Sequential mutations in a minibinder against coral bone morphogenetic protein 1

The target was bone morphogenetic protein 1 from Scleractinia.

Target sequence: MGRRNGTTAIFLIVTSFLYQSSLASLCNRYGLSFLSKSYSDQWLTSPSYPYNYPPYSNCLWSLQRPSSVYAVRLTFNFFSLESKTSCTDDYVEIRDGDLHSTSKLIGKFCGSRLPPRIVSNYKYIFIKFVSDSDYYPVMRKFSATFRAVLPVRTPASAHRTVHFSTTTTYS

Starting binder sequence: LQKFSRKEIKEILKEGLKQMKARGYSKDERRQLLFQFYYQLSEQSGLPASMDEFNQWLDDIGFNQ

Backbone model:
Amino acid sequence: MGRRNGTTAIFLIVTSFLYQSSLASLCNRYGLSFLSKSYSDQWLTSPSYPYNYPPYSNCLWSLQRPSSVYAVRLTFNFFSLESKTSCTDDYVEIRDGDLHSTSKLIGKFCGSRLPPRIVSNYKYIFIKFVSDSDYYPVMRKFSATFRAVLPVRTPASAHRTVHFSTTTTYS
Amino acid sequence: LQKFSRKEIKEILKEGLKQMKARGYSKDERRQLLFQFYYQLSEQSGLPASMDEFNQWLDDIGFNQ
Repeated sequence: MGRRNGTTAIFLIVTSFLYQSSLASLCNRYGLSFLSKSYSDQWLTSPSYPYNYPPYSNCLWSLQRPSSVYAVRLTFNFFSLESKTSCTDDYVEIRDGDLHSTSKLIGKFCGSRLPPRIVSNYKYIFIKFVSDSDYYPVMRKFSATFRAVLPVRTPASAHRTVHFSTTTTYS
Repeated sequence: LQKFSRKEIKEILKEGLKQMKARGYSKDERRQLLFQFYYQLSEQSGLPASMDEFNQWLDDIGFNQ
């Protein structure tokens, strides 16, 4: 049936995606695209944490700073993924910036070495977690926290020294 | 894999919103699924994705109405 501009194809694409997204629904609990508006830690974990993550995971997070005077700090507390050369199977990819493929790549991580702590230089930190079809008998999960921070570099800044005076300003 | 134009991706997101509403997804669930859809289709199609574009498209397709 020749029809208007692939309307049936669009319907089927969406229907198929919604069936496949059942695994991704676990990511929604912790990694929604949302603003980091608090000084307290917020959690970001692999699906099913503290249990091993399932196969076919595809989780996306965009962590946004509250305003231009803040940064987002991301700290991994536990990290164990299936290890492969170049992290071709299971990986966490982290970018300092927006969703663009041209945003600064911090790295693509797998294995058991913690990714570095990241303090954003841009409005967003973008995080992507992918797992493939292989199952592996060892522990496979990760946990991180993130929060808004003021990028503190100058201890001599006198903006709020309640019980002591600051006499020197760094430059 | 099929590649899509930005116009086609936006149409897919609009149909996605319609089906998610019909299935009773919460607003937060719909936002997250649309975000994943937007990113995956953009990446598959070799199109740069951005949060500003995504948020504008949510407005355009009536997500915030």

Binding was never measured, and all structures and effects described here were computational predictions.

The first mutant combined L33Q, Y38F and A49Y, with a negative predicted effect relative to the start. Gln33 in binder helix 2 gained a hydrogen bond to target Ser21, but Phe38 lost the tyrosine's contact with target Leu99. In the following binder loop, Tyr49 still met Leu99 but lacked the backbone hydrogen bonds of Ala49 to target His100, perhaps the costlier loss.

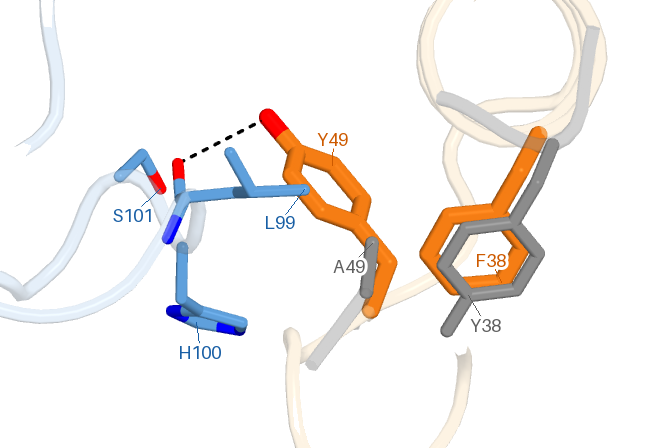
A49Y and Y38F near target Leu99 and His100, with old side chains gray, new ones orange and target residues blue. Here and below, any dashes link polar atoms that lie close in one sampled model; the description keeps to bonds found in a majority of the models.

The predicted effect of Q32D, E43R and A49F was also negative. In binder helix 2, Gln32 had rested against target Asn28 and Leu32, whereas the shorter aspartate only grazed Gly31 and Leu32. Reversing the charge of binder Glu43 removed its salt bridge to target Lys128. Binder Phe49 reached target Phe126 but, like tyrosine, lost the hydrogen bonds to His100.

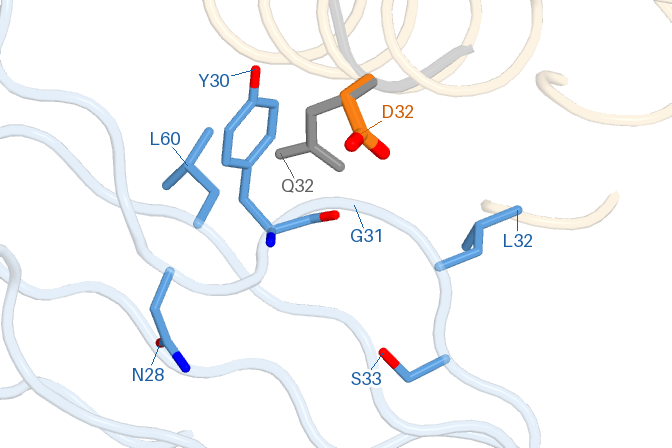
Q32D beside target Asn28, Gly31 and Leu32.

Q19V with Q40N had a neutral predicted effect. Val19 in binder helix 1 kept the nonpolar contacts with target Phe11 and Val14 but could not reproduce glutamine's hydrogen bonds to Thr15 and the Phe11 backbone. Those bonds therefore appeared dispensable here, while binder position 40 remained peripheral.

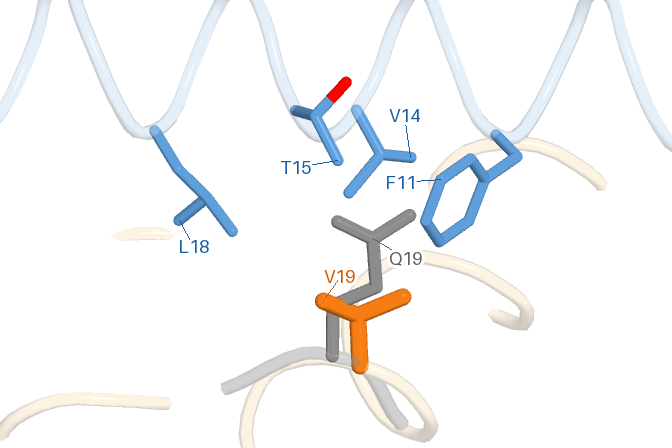
Q19V beside target Phe11, Val14 and Thr15.

For E15W, F35A and E43I, the predicted effect was strongly negative, and the binder could not be placed reliably. Binder Glu15 had lain against target Ile10, Phe11 and Val14, and binder Phe35 against target Leu60 and Leu99. Removing that ring from a hydrophobic surface was a plausible cause, but could not be separated from the added bulk at 15 or the lost charge at 43.

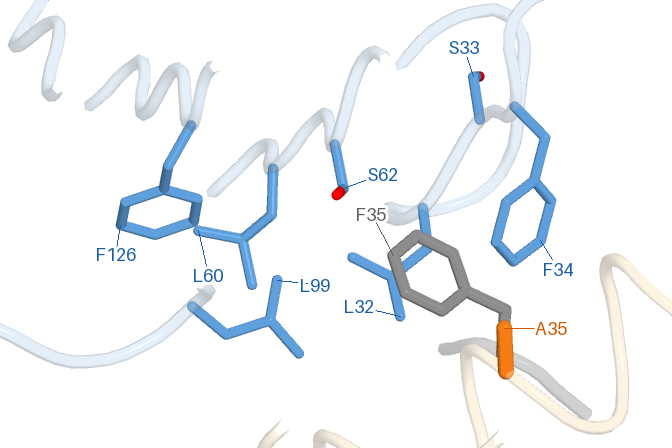
F35A near target Leu60 and Leu99.

E15T and M51K gave a negative predicted effect. Met51 in binder helix 3 had nestled among target Ser62, Asp98, Leu99 and Tyr124. Lysine retained only the Tyr124 contact and the backbone hydrogen bond to Asp98, suggesting that a charged tip suited this site poorly. Binder Thr15 also fell short of target Phe11.

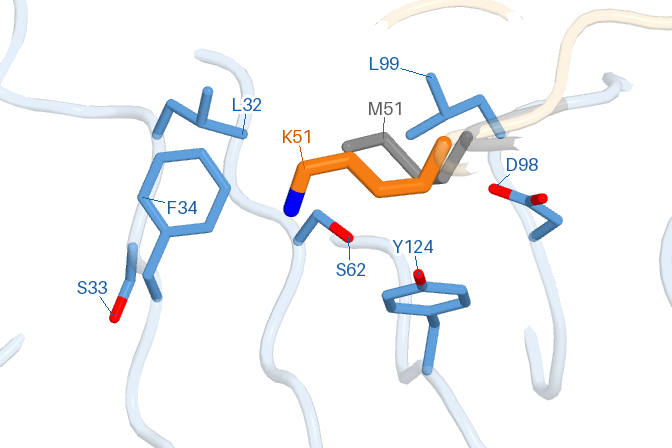
M51K among target Ser62, Asp98, Leu99 and Tyr124.

The mutant carrying I12M, Y39W and M51E showed a strongly negative predicted effect, with no dependable model of the complex. Binder Ile12 had contacted target Ile10 and Ile13, and binder Tyr39 had contacted target Leu60, Leu99 and Phe126. Either fit may have been disturbed, and binder Glu51 may have been repelled by target Asp98.

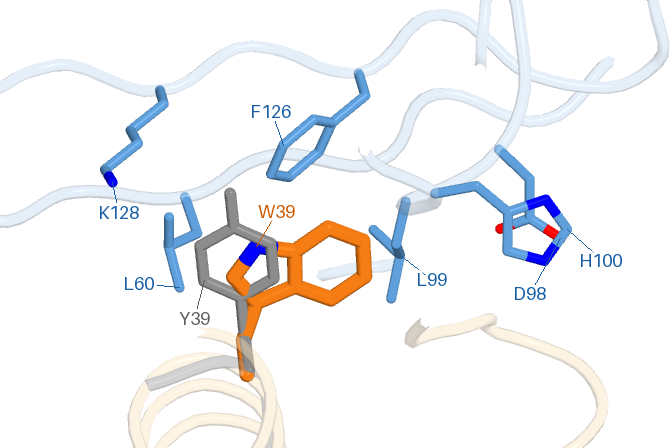
Y39W, superimposed on the earlier design's pose, near target Leu60, Leu99 and Phe126.

Together, E15Q, Y25I, F37L and E43L were neutral in predicted effect. Binder Gln15 preserved the contacts of glutamate, suggesting that length mattered more than charge there, and loop position 25 stayed off the interface. Binder Phe37 had touched target Ile13, Val14 and Phe17, whereas leucine kept only Phe17. This loss was tolerated, as was that of the salt bridge to target Lys128.

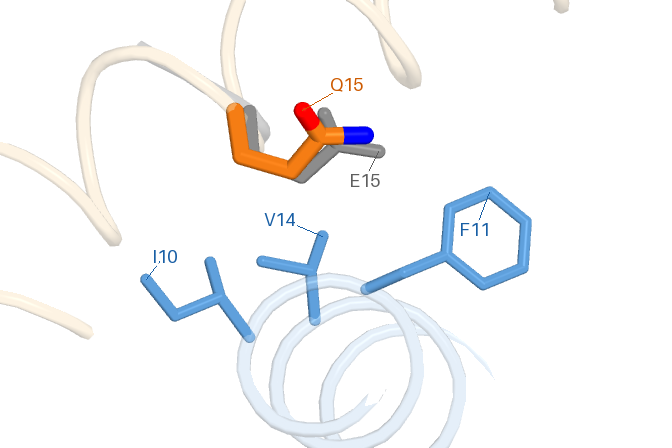
E15Q against target Ile10, Phe11 and Val14.

The predicted effect of R23L, F37Q and P48S was likewise neutral. Binder Gln37 retained only target Phe17, Leu23 in binder helix 1 largely withdrew from target Leu18, and binder Ser48 brushed target His100 as proline had. An aromatic ring at 37 thus seemed unnecessary.

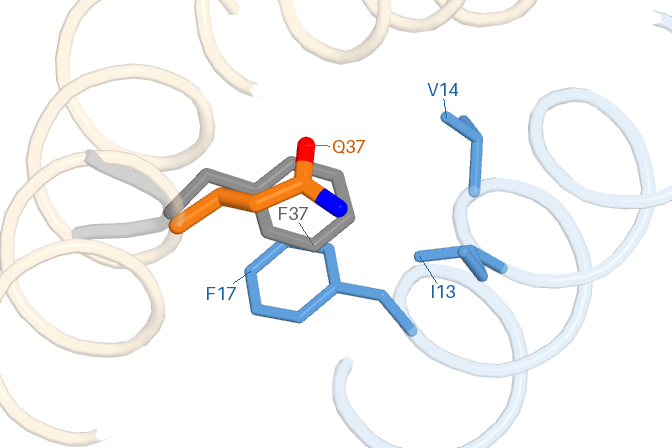
F37Q beside target Ile13, Val14 and Phe17.

I12T, F37W and Y39L produced a negative predicted effect. Binder Trp37 covered target Val14, Phe17 and Leu18, but binder Thr12 only skimmed that helix. Binder Leu39 kept just a faint contact with target Leu99, and binder Phe35 lost target Leu60. Weaker hydrophobic packing at 12 and 39 may have outweighed anything tryptophan added.

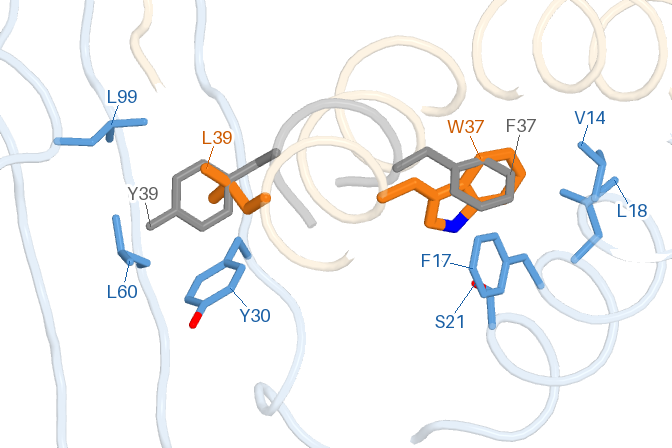
F37W and Y39L with target Val14, Phe17, Leu18 and Leu99.

With E11Y, I12V, F37D and A49N, the predicted effect was strongly negative, and no reliable arrangement emerged. Aspartate at binder position 37 would have brought a charge against nonpolar target Ile13, Val14 and Phe17, a likely penalty, although the other mutations may have contributed.

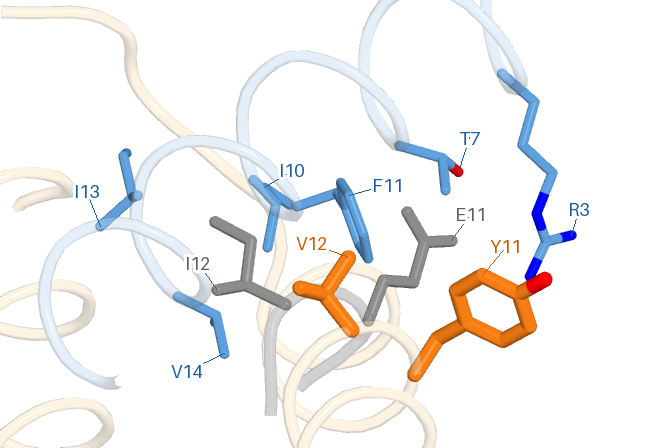
I12V and E11Y near target Ile10 and Ile13.

E15D, F37I and A49M had a negative predicted effect. The shorter binder Asp15 reached only target Ile10, and binder Met49 lost its hold on target Leu99 and His100. The backbone hydrogen bond from binder Met51 to target Asp98 also disappeared. Binder Ile37 kept target Phe17, as leucine had, so the other changes seemed likelier causes.

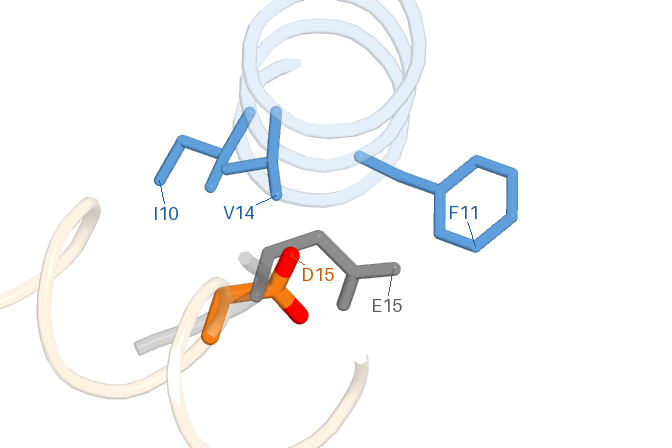
E15D beside target Ile10, Phe11 and Val14.

S42M and P48E, made on the still unchanged starting design, had a positive predicted effect, and this mutant became the best design so far. In the binder loop, Pro48 had scarcely met target His100, whereas glutamate hydrogen-bonded to target Ser101, including its backbone. Binder Met42 made no lasting contact, which pointed to the new acceptor at 48, although neither mutation was tested alone.

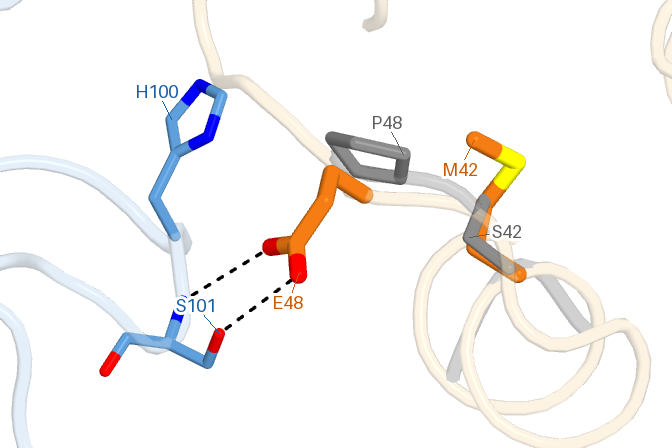
P48E and S42M with target His100 and Ser101.

Against this design, the predicted effect of Q19K and F37Y was negative. Binder Lys19 lost glutamine's hydrogen bonds, while binder Tyr37 bonded to the target backbone at Phe17 and Ser21. The binder shifted, and its Glu15 left target Ile10, Phe11 and Val14. The new polar contacts apparently did not repay the lost packing.

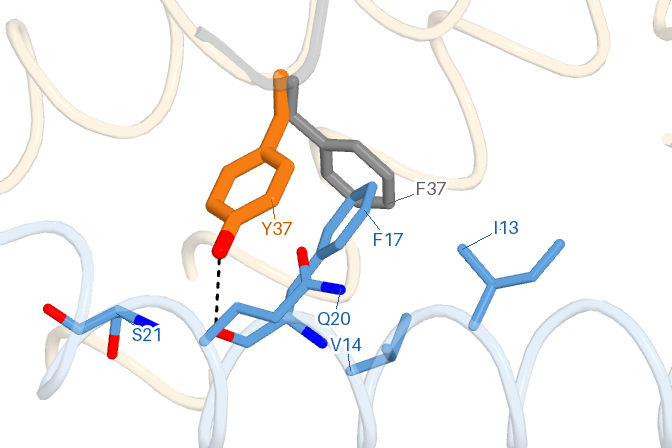
F37Y near target Phe17, Gln20 and Ser21.

F4Y, Q19T, R31K and Q36H also yielded a negative predicted effect. Binder His36 exchanged contacts with target Phe17, Leu60 and the Asn58 backbone for one with Leu26, and binder Lys31 reached target Phe34. Binder Tyr4 loosened from target Ile13 and binder Thr19 disengaged, suggesting a poorer fit along the target's N-terminal helix.

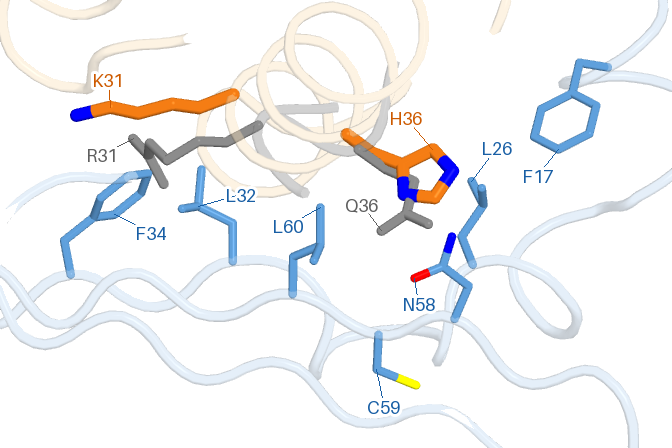
Q36H and R31K with target Phe17, Leu26, Phe34 and Asn58.

For F35N, Y38F, A49G and M51D, the predicted effect was strongly negative, leaving the binder's position unresolved. Binder Phe35, Ala49 and Met51 had all leaned on target Leu99. Replacing them with smaller or polar residues probably stripped this patch of its hydrophobic partners, while again placing an acid near target Asp98.

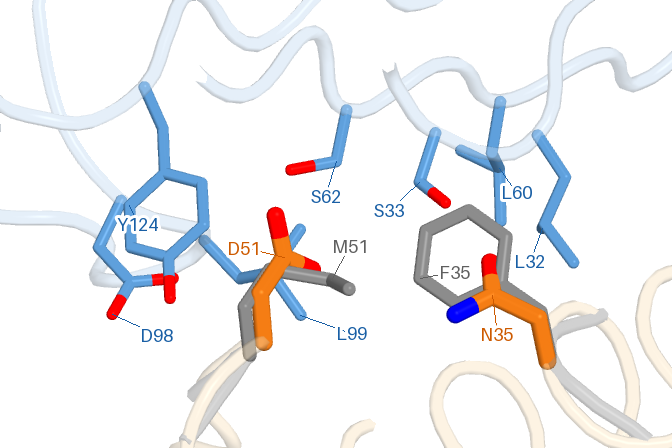
M51D and F35N, superimposed on the earlier design's pose, near target Leu60, Asp98 and Leu99.

I12R, Q19L and Y38E likewise had a strongly negative predicted effect. Binder Arg12 gave up the packing on target Ile10 and Ile13 and lay near target Arg3, where like charges may have repelled. Binder Leu19 kept only target Phe11, and binder Glu38 found no stable partner. Binder Phe4 and Glu15 also lost contacts with the target helix.

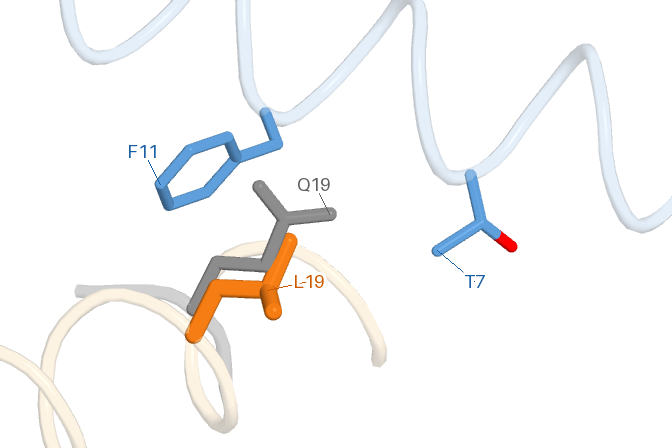
Q19L near target Thr7 and Phe11, with the old binder superimposed on the new pose.

The predicted effect of F37L, Q40M and W57F was positive, and all three mutations joined the best design so far. Binder Leu37 again kept only target Phe17, but Met40 now packed against that same ring, which glutamine had hardly reached. Binder position 57 stayed off the interface. Since F37L had appeared in a neutral mutant, the flexible, nonpolar methionine was a plausible but unproven source of the gain.

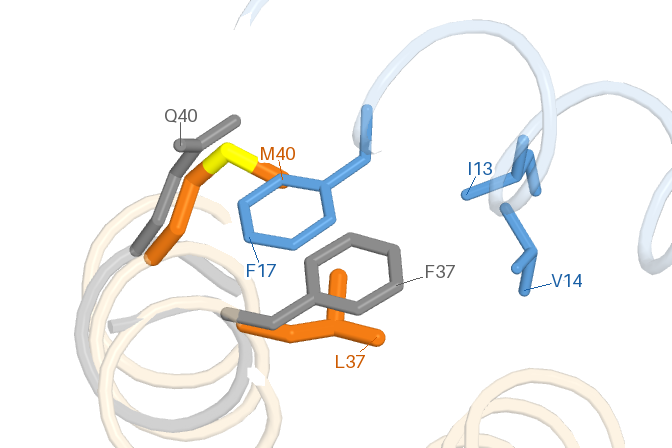
F37L and Q40M beside target Ile13, Val14 and Phe17.

Adding E29Y, Q36M, Y38F and Y39R gave a positive predicted effect, and these mutations were retained. Binder Met36 kept target Phe17 and added Asn28 and Tyr30. Binder Arg39 left target Leu60 and Phe126 but lay against Leu99 and Tyr30, hydrogen-bonding to the Tyr30 backbone. Binder Tyr29 and Phe38 made little or no contact. Elsewhere, binder Asp28 gained a salt bridge to target Lys37, while the bonds to target Lys128 and the Ser101 backbone were lost. The reach of long side chains toward Tyr30 may have explained the net gain.

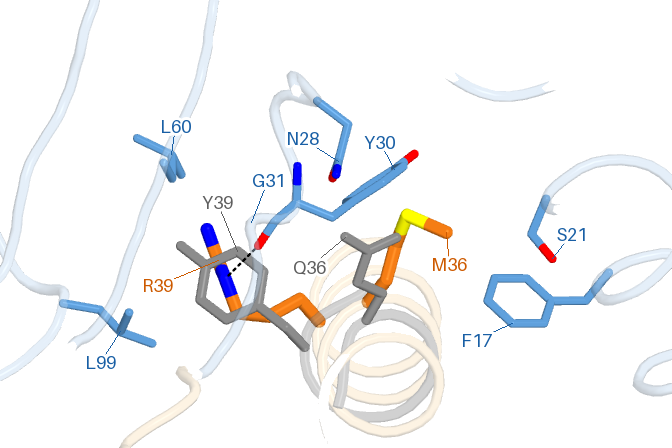
Y39R and Q36M with target Phe17, Asn28, Tyr30 and Leu99.

The best design overall carried E29Y, Q36M, F37L, Y38F, Y39R, Q40M, S42M, P48E and W57F. Their combined predicted effect was strongly positive relative to the start, and the interface was modelled with confidence.

Final binder sequence: LQKFSRKEIKEILKEGLKQMKARGYSKDYRRQLLFMLFRMLMEQSGLEASMDEFNQFLDDIGFNQ

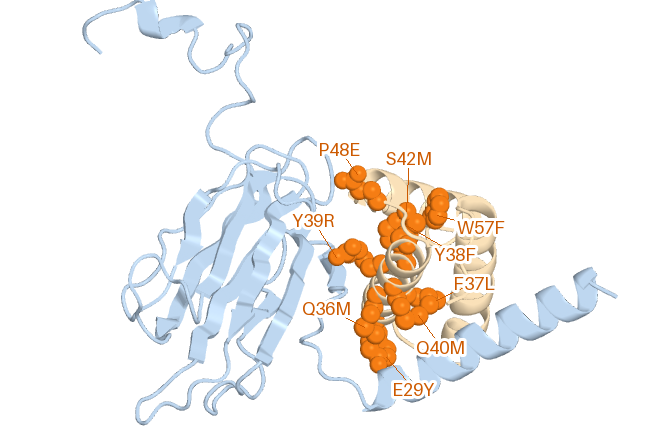
The final complex, with the target pale blue, the binder pale orange and the mutated side chains as orange spheres.

Overall, the predictions favored a binder that covered both the target's hydrophobic helix, from Ile10 to Leu18, and its patch around Leu99. The helix was best met by binder Phe4, nonpolar Ile12 and a side chain of glutamate or glutamine length at 15, with binder Met36, Leu37 and Met40 gathered around target Phe17. The patch was best met by binder Phe35 and Met51, a small alanine at 49, and a long Arg39 that also reached target Tyr30. Polar contacts completed the final model, pairing binder Asp28, Glu43, Glu48 and Asp52 with target Lys37, Arg29, His100 and Lys123, respectively. Although mutations were only tested in combination, the predictions disfavored charges at binder positions 12, 37 and 51, shorter side chains at 15 and 35, larger rings at 37 and bulk at 49.